# An antibody Fv against a RHIM domain-containing protein, change by change

The starting design is an antibody Fv modelled against a largely helical face of a RHIM domain-containing protein from Actinomycetes. The target sequence may represent a single domain. All structures and outcomes here come from computation, not measurement.

Target sequence: MGLSDSLSLAALGAVALSEGITFLYDEARELLKRWRERRDREVVEVPGSAAGVLDAPLSAAEVADSVVARNAESLTSLRRALIEYAEEGRVPDPGDRGLLDTVDALRRVLEVAYGQRITFRGEQREPTGSGIDVAVEADVVEGYLAGLRARGGLHPGTEVRAEMRIGRVSAGGEAVGVDLDGRSG

Starting design: VH: QVQLVQSGAEVKKPGASVKVSCKASGYTFENHAINWVRQAPRQGLEWMGMIKPLDGNTRYAQKFKDRVTMTRDTSTSTVYMELSSLRSEDTAVYYCARPNRRPTEDDNDYWGQGTLVTVSS VL: DIVMTQTPLSLSVTPGQPASISCRSSESLDEDDVDTKLYWYLHKPGQPPQLLIYLVSDRFSGVPDRFSGSGSGTDFTLKISRVEAEDVGVYYCMQLNYYPITFGGGTKVEIK

Predicted starting complex, target first:
Amino acid sequence: MGLSDSLSLAALGAVALSEGITFLYDEARELLKRWRERRDREVVEVPGSAAGVLDAPLSAAEVADSVVARNAESLTSLRRALIEYAEEGRVPDPGDRGLLDTVDALRRVLEVAYGQRITFRGEQREPTGSGIDVAVEADVVEGYLAGLRARGGLHPGTEVRAEMRIGRVSAGGEAVGVDLDGRSG
Amino acid sequence: QVQLVQSGAEVKKPGASVKVSCKASGYTFENHAINWVRQAPRQGLEWMGMIKPLDGNTRYAQKFKDRVTMTRDTSTSTVYMELSSLRSEDTAVYYCARPNRRPTEDDNDYWGQGTLVTVSS
Amino acid sequence: DIVMTQTPLSLSVTPGQPASISCRSSESLDEDDVDTKLYWYLHKPGQPPQLLIYLVSDRFSGVPDRFSGSGSGTDFTLKISRVEAEDVGVYYCMQLNYYPITFGGGTKVEIK
């Protein structure tokens, strides 16, 4: 598993950092909203993004319901910690290590959920959509469970490492480390 | 002491444009988004959009998206709202505001004094 | 867009009597935030809107304790325990949970 990349965020100026915070905040809010509206679905569909703040486009993804459920409290708490920057326009200080750690923590939760790196333009970090380590643990899988699911594939040259600890897969159940539903391009 | 001071009243003809200014003082201009809200006669309050002074990024209400432009000048700590293709129903008092999610006596919800824009033929 | 519906549209109140204003949102405002971003403003002619209540129920500094807010989900209420002459104006609820920011249609409070 990768170490904290809060130092790569320090290379951003205040403007780029502000845009990155807003992006992560909005993505987390939308993910939680879609999760609450999911009804019977076991996955939450997240559209891709070509937002200019990203160094490369974010691919559409299907996020396992269980991943969102396990992380919902963290997503909420991390969003709340960033609300002044995202909603009220407060200027982030790139020298504030506590802030950078919070931003990176929210980013990492989203990266696990989406199965993709999220890298901002100006960072010295693996590009958006690359270098993903995924770990999933479940006792019983009765429906569909994926550690990573990427509609439309991943960036060329992307490495994916998935680790799953599953107690049992019921008849009709399916557990997949990596699912490239739209076939890798 | 935080202040938002707006430009004076304007009278315009239909089809013209108006540009209202809002000069901020008493705080770090870049730290807070500025919102624009209007009220037409005998109508309620209507949010038009907001601008982040740090990067100039804007969000516009869909109703105004094609006619409104918000800008800022960080050297003068001033934001501007320009509304084009004016119609008589654009007659309103226009406010700039700096909202606060958890206002306190020292970090309040601040509003400009309002700018009356009258659109008449 | 989240539609905010206020009722009643107007109130005519004998001084010293209570008033109650309802605000209903088209979607729940209690999503993933601990703080529900629902606000009450009083707007008097010739003045900018004045904040009364923030985050559903918290009175802003200097606002008399006769004002109280309550509610959750989609249903919110502003109460004035004893209406005074200075309380005349148009009351608006506002949500800041989602863009675009939206206001209720307003409730005009008058002294009878």

Residues are numbered sequentially along each chain, not by an antibody convention. The heavy chain sits over the end of a target helix and the loop that follows, where heavy-chain Ala33 and Asn31 form backbone hydrogen bonds with target Glu88 and Arg90, respectively. Heavy-chain Lys52, Leu54 and Arg59 reach a helix carrying target Val15, Thr22 and Asp26, while heavy-chain Arg101 pairs with target Glu88. Alongside, the acidic light-chain CDR-L1 faces target Arg36, Arg79 and Arg80.

Each trial is compared with the baseline, meaning the best design up to that point.

## Trial 1: heavy-chain His32Asn

Heavy-chain His32Asn ranks about level with the baseline and is not kept. The histidine, in CDR-H1, only grazes target Glu88 and Gly89, so there may be little to lose. The variant cannot be placed reliably on the target, however, which leaves the asparagine's contacts unknown.

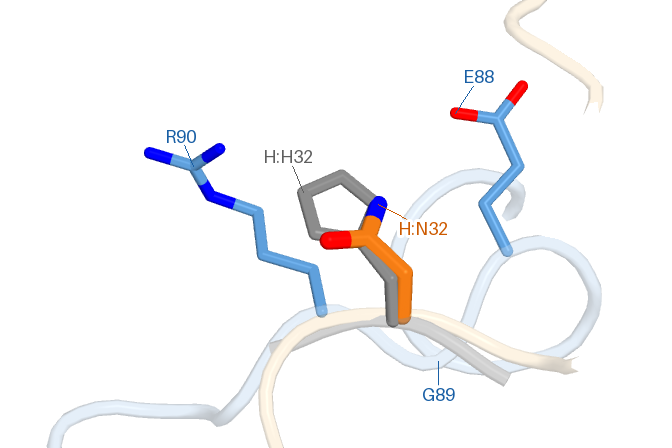
Heavy-chain His32Asn, with the old side chain in gray, the new one in orange and target Glu88, Gly89 and Arg90 in blue. The close-ups each come from a single predicted structure, whose polar contacts are dashed; a bond that most other predictions lack is treated as absent in the text.

## Trial 2: light-chain Asn97Ile

Light-chain Asn97Ile leaves the ranking essentially unchanged, so asparagine stays. This CDR-L3 residue gives up a backbone hydrogen bond with target Arg29, and the nonpolar isoleucine merely brushes target Tyr25 and Glu87. Nearby, light-chain Tyr99 gains a hydrogen bond to the backbone of target Glu87, which may offset the loss.

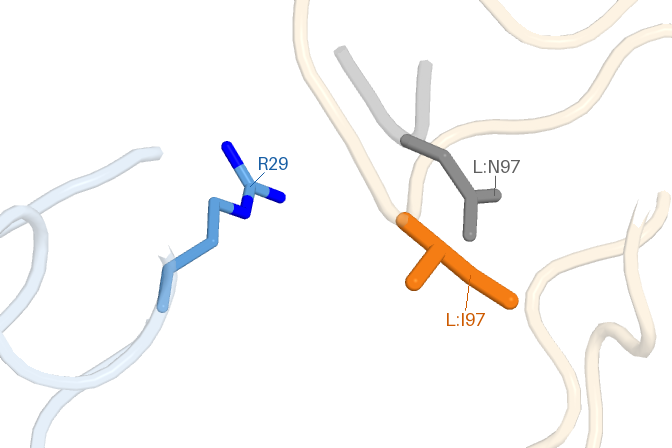
Light-chain Asn97Ile beside target Arg29.

## Trial 3: light-chain Val34Glu

Light-chain Val34Glu scores far above the starting design and becomes the baseline. The CDR-L1 valine rests against target Arg80, whereas the glutamate finds no consistent partner. Elsewhere, heavy-chain Ala33 settles against target Glu88, and heavy-chain Arg59 approaches the similarly charged target Arg29. Light-chain Lys37 loses its packing with target Ile83, and light-chain Asn97 its hydrogen bond with target Arg29.

These contacts do not explain so large a gain. An acid may simply suit the positive surroundings of target Arg79 and Arg80.

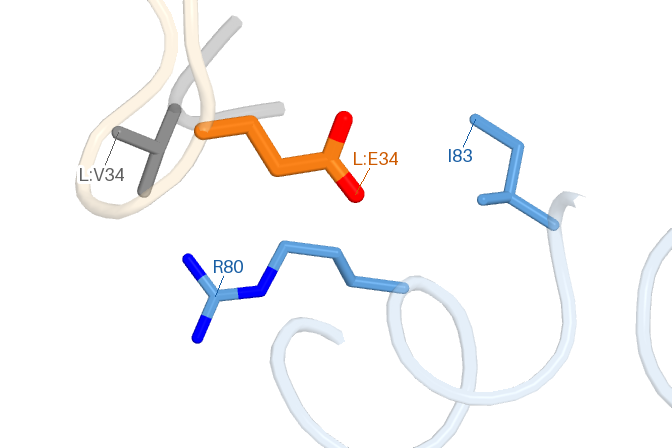
Light-chain Val34Glu with target Arg80 and Ile83.

## Trial 4: heavy-chain Arg59Ser

With heavy-chain Arg59Ser the modelled interaction gets much weaker, and the change is dropped. The CDR-H2 arginine forms a salt bridge with target Asp26, despite lying near target Arg29. Serine has neither the charge nor the reach to replace that bridge. This is a likely cause, although the variant gives no trustworthy pose in which to check it.

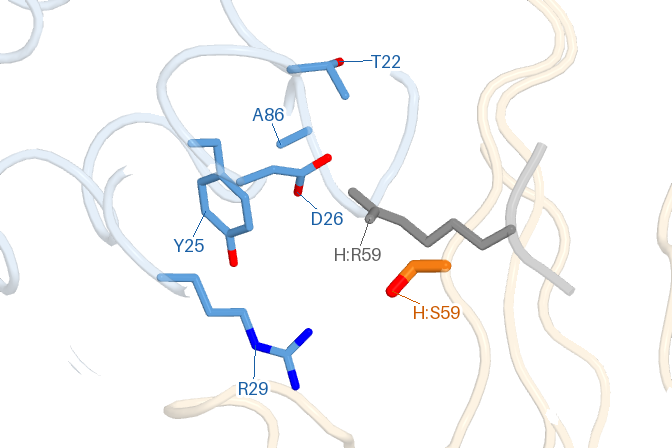
Heavy-chain Arg59Ser among target Thr22, Tyr25, Asp26, Arg29 and Ala86.

## Trial 5: heavy-chain Lys52Ser

Heavy-chain Lys52Ser ranks far lower, so the baseline keeps its lysine. From CDR-H2, that side chain hydrogen-bonds to target Ser18, Thr22 and the backbone of Tyr85 while lying against Gly89. It thus links two stretches of the target that are distant in sequence. Serine is presumably too short to do this, though the variant's placement is uncertain.

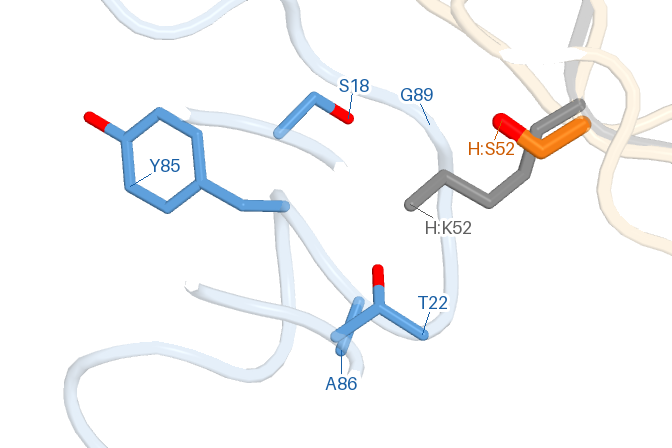
Heavy-chain Lys52Ser, with the variant laid onto the earlier design's pose, near target Ser18, Thr22, Tyr85, Ala86 and Gly89.

## Trial 6: light-chain Asp33Trp

Light-chain Asp33Trp is computed to be strongly unfavorable and is set aside. The CDR-L1 aspartate, paired with target Arg79 at the start, has no persistent contact in this baseline. Tryptophan lies against target Glu73 and Arg80, so added contact is no guarantee of a higher rank. The cost may come from removing negative charge near the target's arginines, or from fitting a bulky ring into a polar loop.

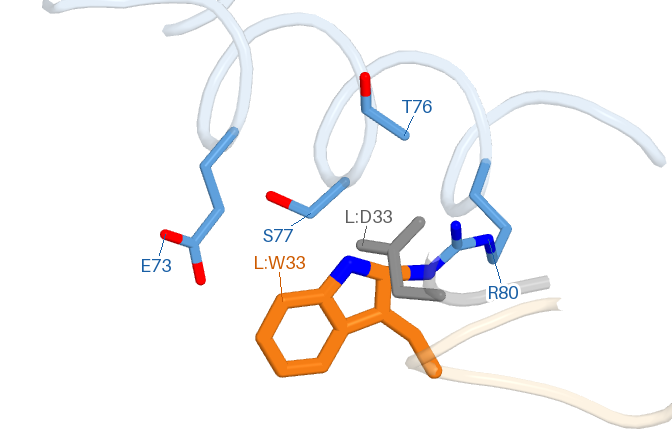
Light-chain Asp33Trp with target Glu73, Thr76, Ser77 and Arg80.

## Trial 7: light-chain Lys37Tyr

Light-chain Lys37Tyr is superior by the score and is carried forward. In the baseline this CDR-L1 lysine only skims target Ile83, and the tyrosine makes no lasting contact, so direct interactions do not account for the result. Removing a positive charge from a loop facing target arginines could help, as could support for the loop from an aromatic ring.

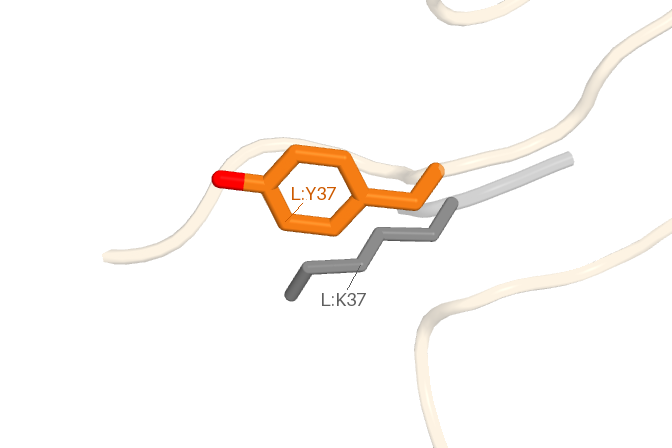
Light-chain Lys37Tyr, with the old binder laid onto the new pose and no target residue close enough to draw.

## Trial 8: light-chain Glu34Gly

Light-chain Glu34Gly scores below the baseline, and glutamate is retained. With light-chain Tyr37 present, the glutamate leans on target Arg80, a contact glycine does not keep. Heavy-chain Arg59 also loses its salt bridge and packing with target Glu87 and its hydrogen bond to the backbone of target Ala86. Heavy-chain Arg101 gains a salt bridge with target Glu87 and a backbone hydrogen bond with target Glu88, apparently too little to compensate.

Glutamate now outranks both valine and glycine here. That fits a preference for negative charge, though glycine may also loosen the loop.

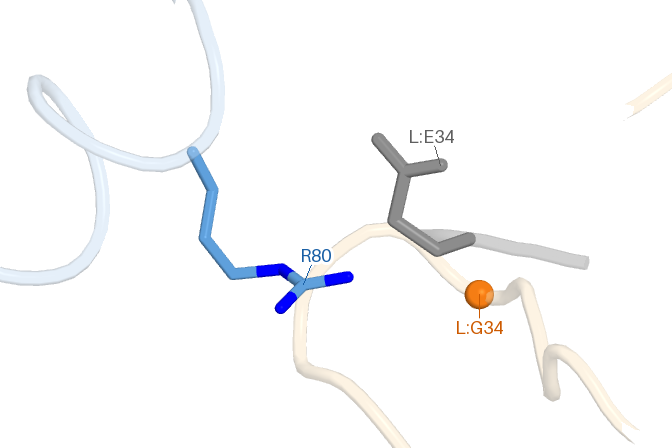
Light-chain Glu34Gly beside target Arg80.

## Trial 9: heavy-chain Glu30Leu

The modelled interaction gets stronger with heavy-chain Glu30Leu, which joins the baseline. Both residues sit in CDR-H1 at the fringe of target Gly89 and Val91, and light-chain Glu34 loses its packing with target Arg80. No new contact explains the gain. Leucine may be more comfortable than an acid beside this nonpolar part of the loop, just beyond target Glu87 and Glu88.

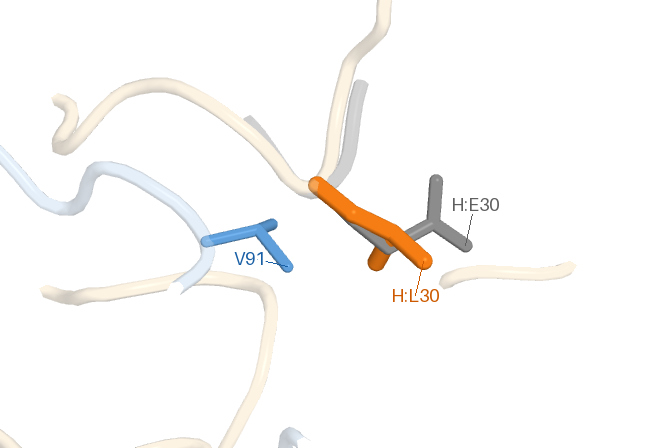
Heavy-chain Glu30Leu beside target Val91.

## Trial 10: heavy-chain Asn100Lys

Heavy-chain Asn100Lys is far inferior by the score and is not adopted. Neither residue at this CDR-H3 position holds a contact with the target, yet the interface shifts. Heavy-chain Arg101 and Arg102 gain salt bridges with target Glu87 and Glu88, respectively, and heavy-chain Asn31 gains a backbone hydrogen bond with target Arg90. Meanwhile, heavy-chain Arg59 loses its salt bridge and packing with target Glu87. The longer, charged lysine may disturb CDR-H3 at a cost the new pairings cannot repay.

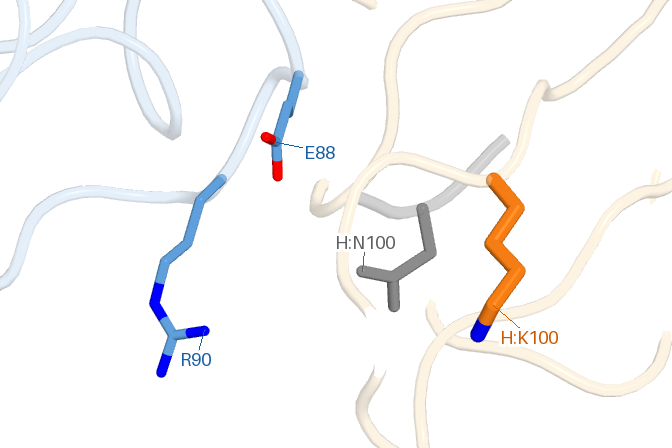
Heavy-chain Asn100Lys with target Glu88 and Arg90.

## Trial 11: heavy-chain Arg101Tyr

Heavy-chain Arg101Tyr scores far below the baseline, so arginine stays. The CDR-H3 arginine lies across target Ile83 and Glu88, although it is close to target Arg80. Tyrosine stays against Glu88 and adds a backbone hydrogen bond with it, but leaves Ile83, and heavy-chain Arg59 loses its packing with target Glu87. A flexible positive side chain probably suits this acidic helix end well enough to outweigh repulsion from target Arg80.

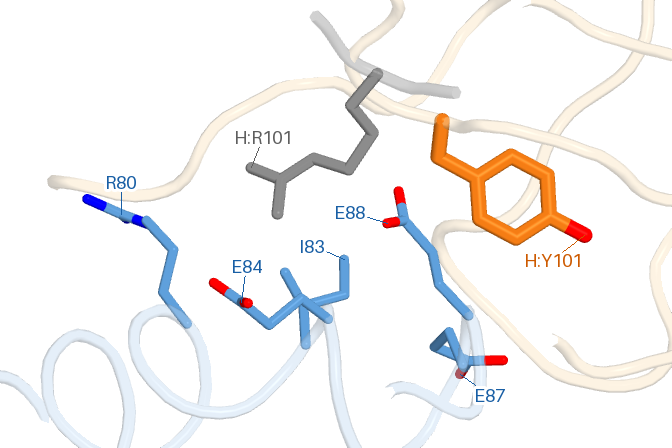
Heavy-chain Arg101Tyr among target Arg80, Ile83, Glu84, Glu87 and Glu88.

## Trial 12: heavy-chain Asp55Asn

Heavy-chain Asp55Asn makes the modelled interaction much weaker and is discarded. The CDR-H2 aspartate hydrogen-bonds to target Ser18 and rests against Glu19. Neutralizing one acid beside another might seem helpful, but asparagine makes only glancing contact with target Val15, Ser18 and Glu19.

Heavy-chain Lys52 also trades its hydrogen bonds to target Ser18 and the Tyr85 backbone for one to the Ala86 backbone, and heavy-chain Arg59 loses its packing with target Glu87. The aspartate's charge plausibly helps hold the lysine in position.

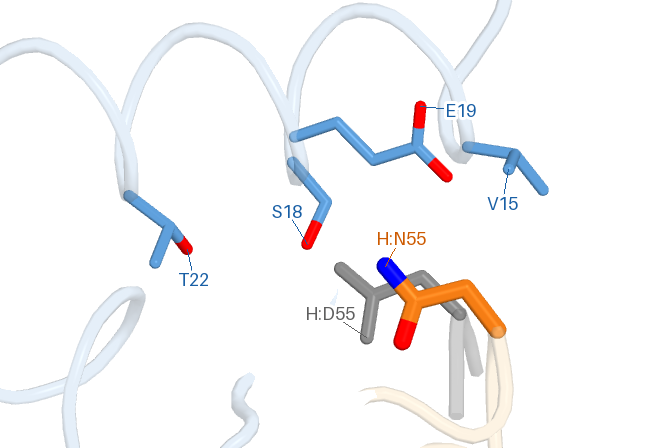
Heavy-chain Asp55Asn with target Val15, Ser18, Glu19 and Thr22.

## Trial 13: heavy-chain Leu54Gly

Heavy-chain Leu54Gly ranks lower, leaving the baseline in place. The CDR-H2 leucine nestles against target Val15 and Val91, which glycine hardly reaches, so lost hydrophobic packing is the simplest reading. In addition, heavy-chain Lys52 loses its bond to target Ser18, and heavy-chain Arg59 no longer lies near target Arg29 or packs against Glu87. New contacts from heavy-chain Asn31, heavy-chain Arg101 and light-chain Glu34 to target Arg90, Glu87 and Arg80, respectively, do not appear to compensate.

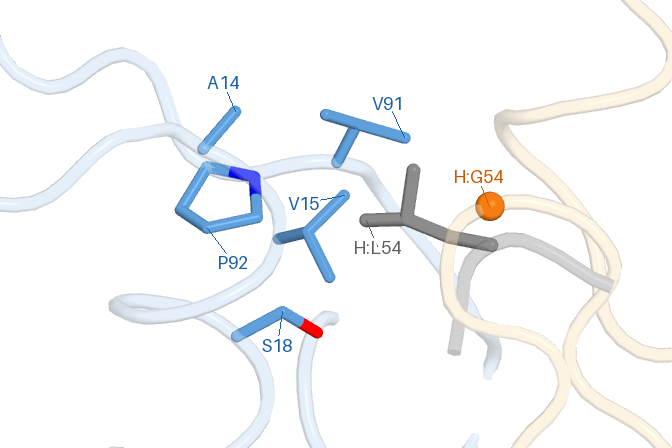
Heavy-chain Leu54Gly among target Ala14, Val15, Ser18, Val91 and Pro92.

## Trial 14: light-chain Tyr99Asp

Light-chain Tyr99Asp is computed to be unfavorable and is not kept. The CDR-L3 tyrosine rests on target Glu87. Aspartate instead packs against target Arg29 and forms a salt bridge with it, but brings negative charge close to Glu87, which also loses its packing with heavy-chain Arg59. Repulsion and the missing ring probably outweigh the new bridge.

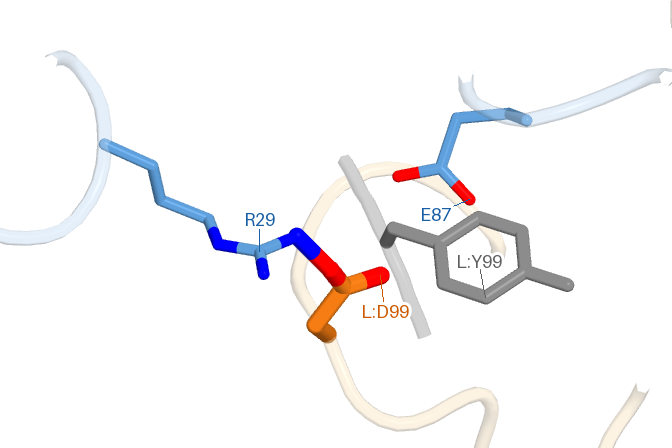
Light-chain Tyr99Asp with target Arg29 and Glu87.

## The final design

The highest-ranking variant carries light-chain Val34Glu + light-chain Lys37Tyr + heavy-chain Glu30Leu. It scores far above the starting design, and its interface is predicted with confidence.

Final design: VH: QVQLVQSGAEVKKPGASVKVSCKASGYTFLNHAINWVRQAPRQGLEWMGMIKPLDGNTRYAQKFKDRVTMTRDTSTSTVYMELSSLRSEDTAVYYCARPNRRPTEDDNDYWGQGTLVTVSS VL: DIVMTQTPLSLSVTPGQPASISCRSSESLDEDDEDTYLYWYLHKPGQPPQLLIYLVSDRFSGVPDRFSGSGSGTDFTLKISRVEAEDVGVYYCMQLNYYPITFGGGTKVEIK

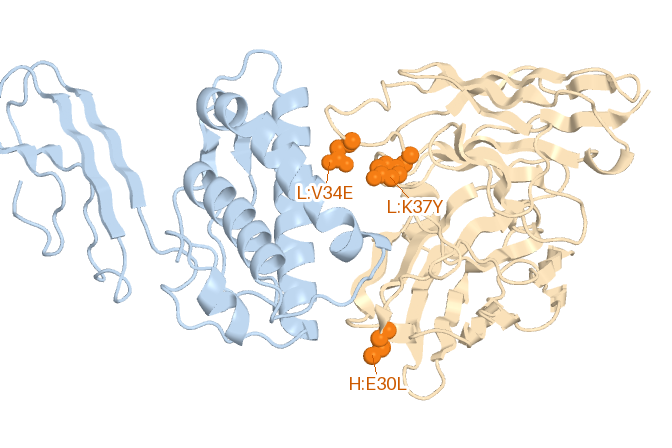
The whole final complex, with the target in pale blue, the binder in pale orange and side chains that differ from the start as orange spheres.

## What this target wants from a binder

The predictions favor an interface carried mainly by the heavy chain. In CDR-H2, they favor the long hydrogen-bond donor Lys52 between target Ser18, Thr22 and Tyr85, with acidic Asp55 beside it. Hydrophobic heavy-chain Leu54 covers target Val15 and Val91, and positive heavy-chain Arg59 bridges target Asp26 and Glu87. Around target Ile83, Glu87 and Glu88, the preferred side chains are a long cation at heavy-chain 101 and an aromatic ring at light-chain 99, with heavy-chain Ala33 supplying a backbone hydrogen bond.

At the margins, the predictions favor an acid at light-chain 34, tyrosine over lysine at light-chain 37 and leucine over glutamate at heavy-chain 30, although none makes firm target contact in the final model. They argue against shortening the CDR-H2 contact residues, neutralizing heavy-chain Asp55, or placing tryptophan at light-chain 33, lysine at heavy-chain 100, tyrosine at heavy-chain 101 or aspartate at light-chain 99. Several of those variants gain contacts and still rank lower, so a new contact has to be weighed against what it displaces.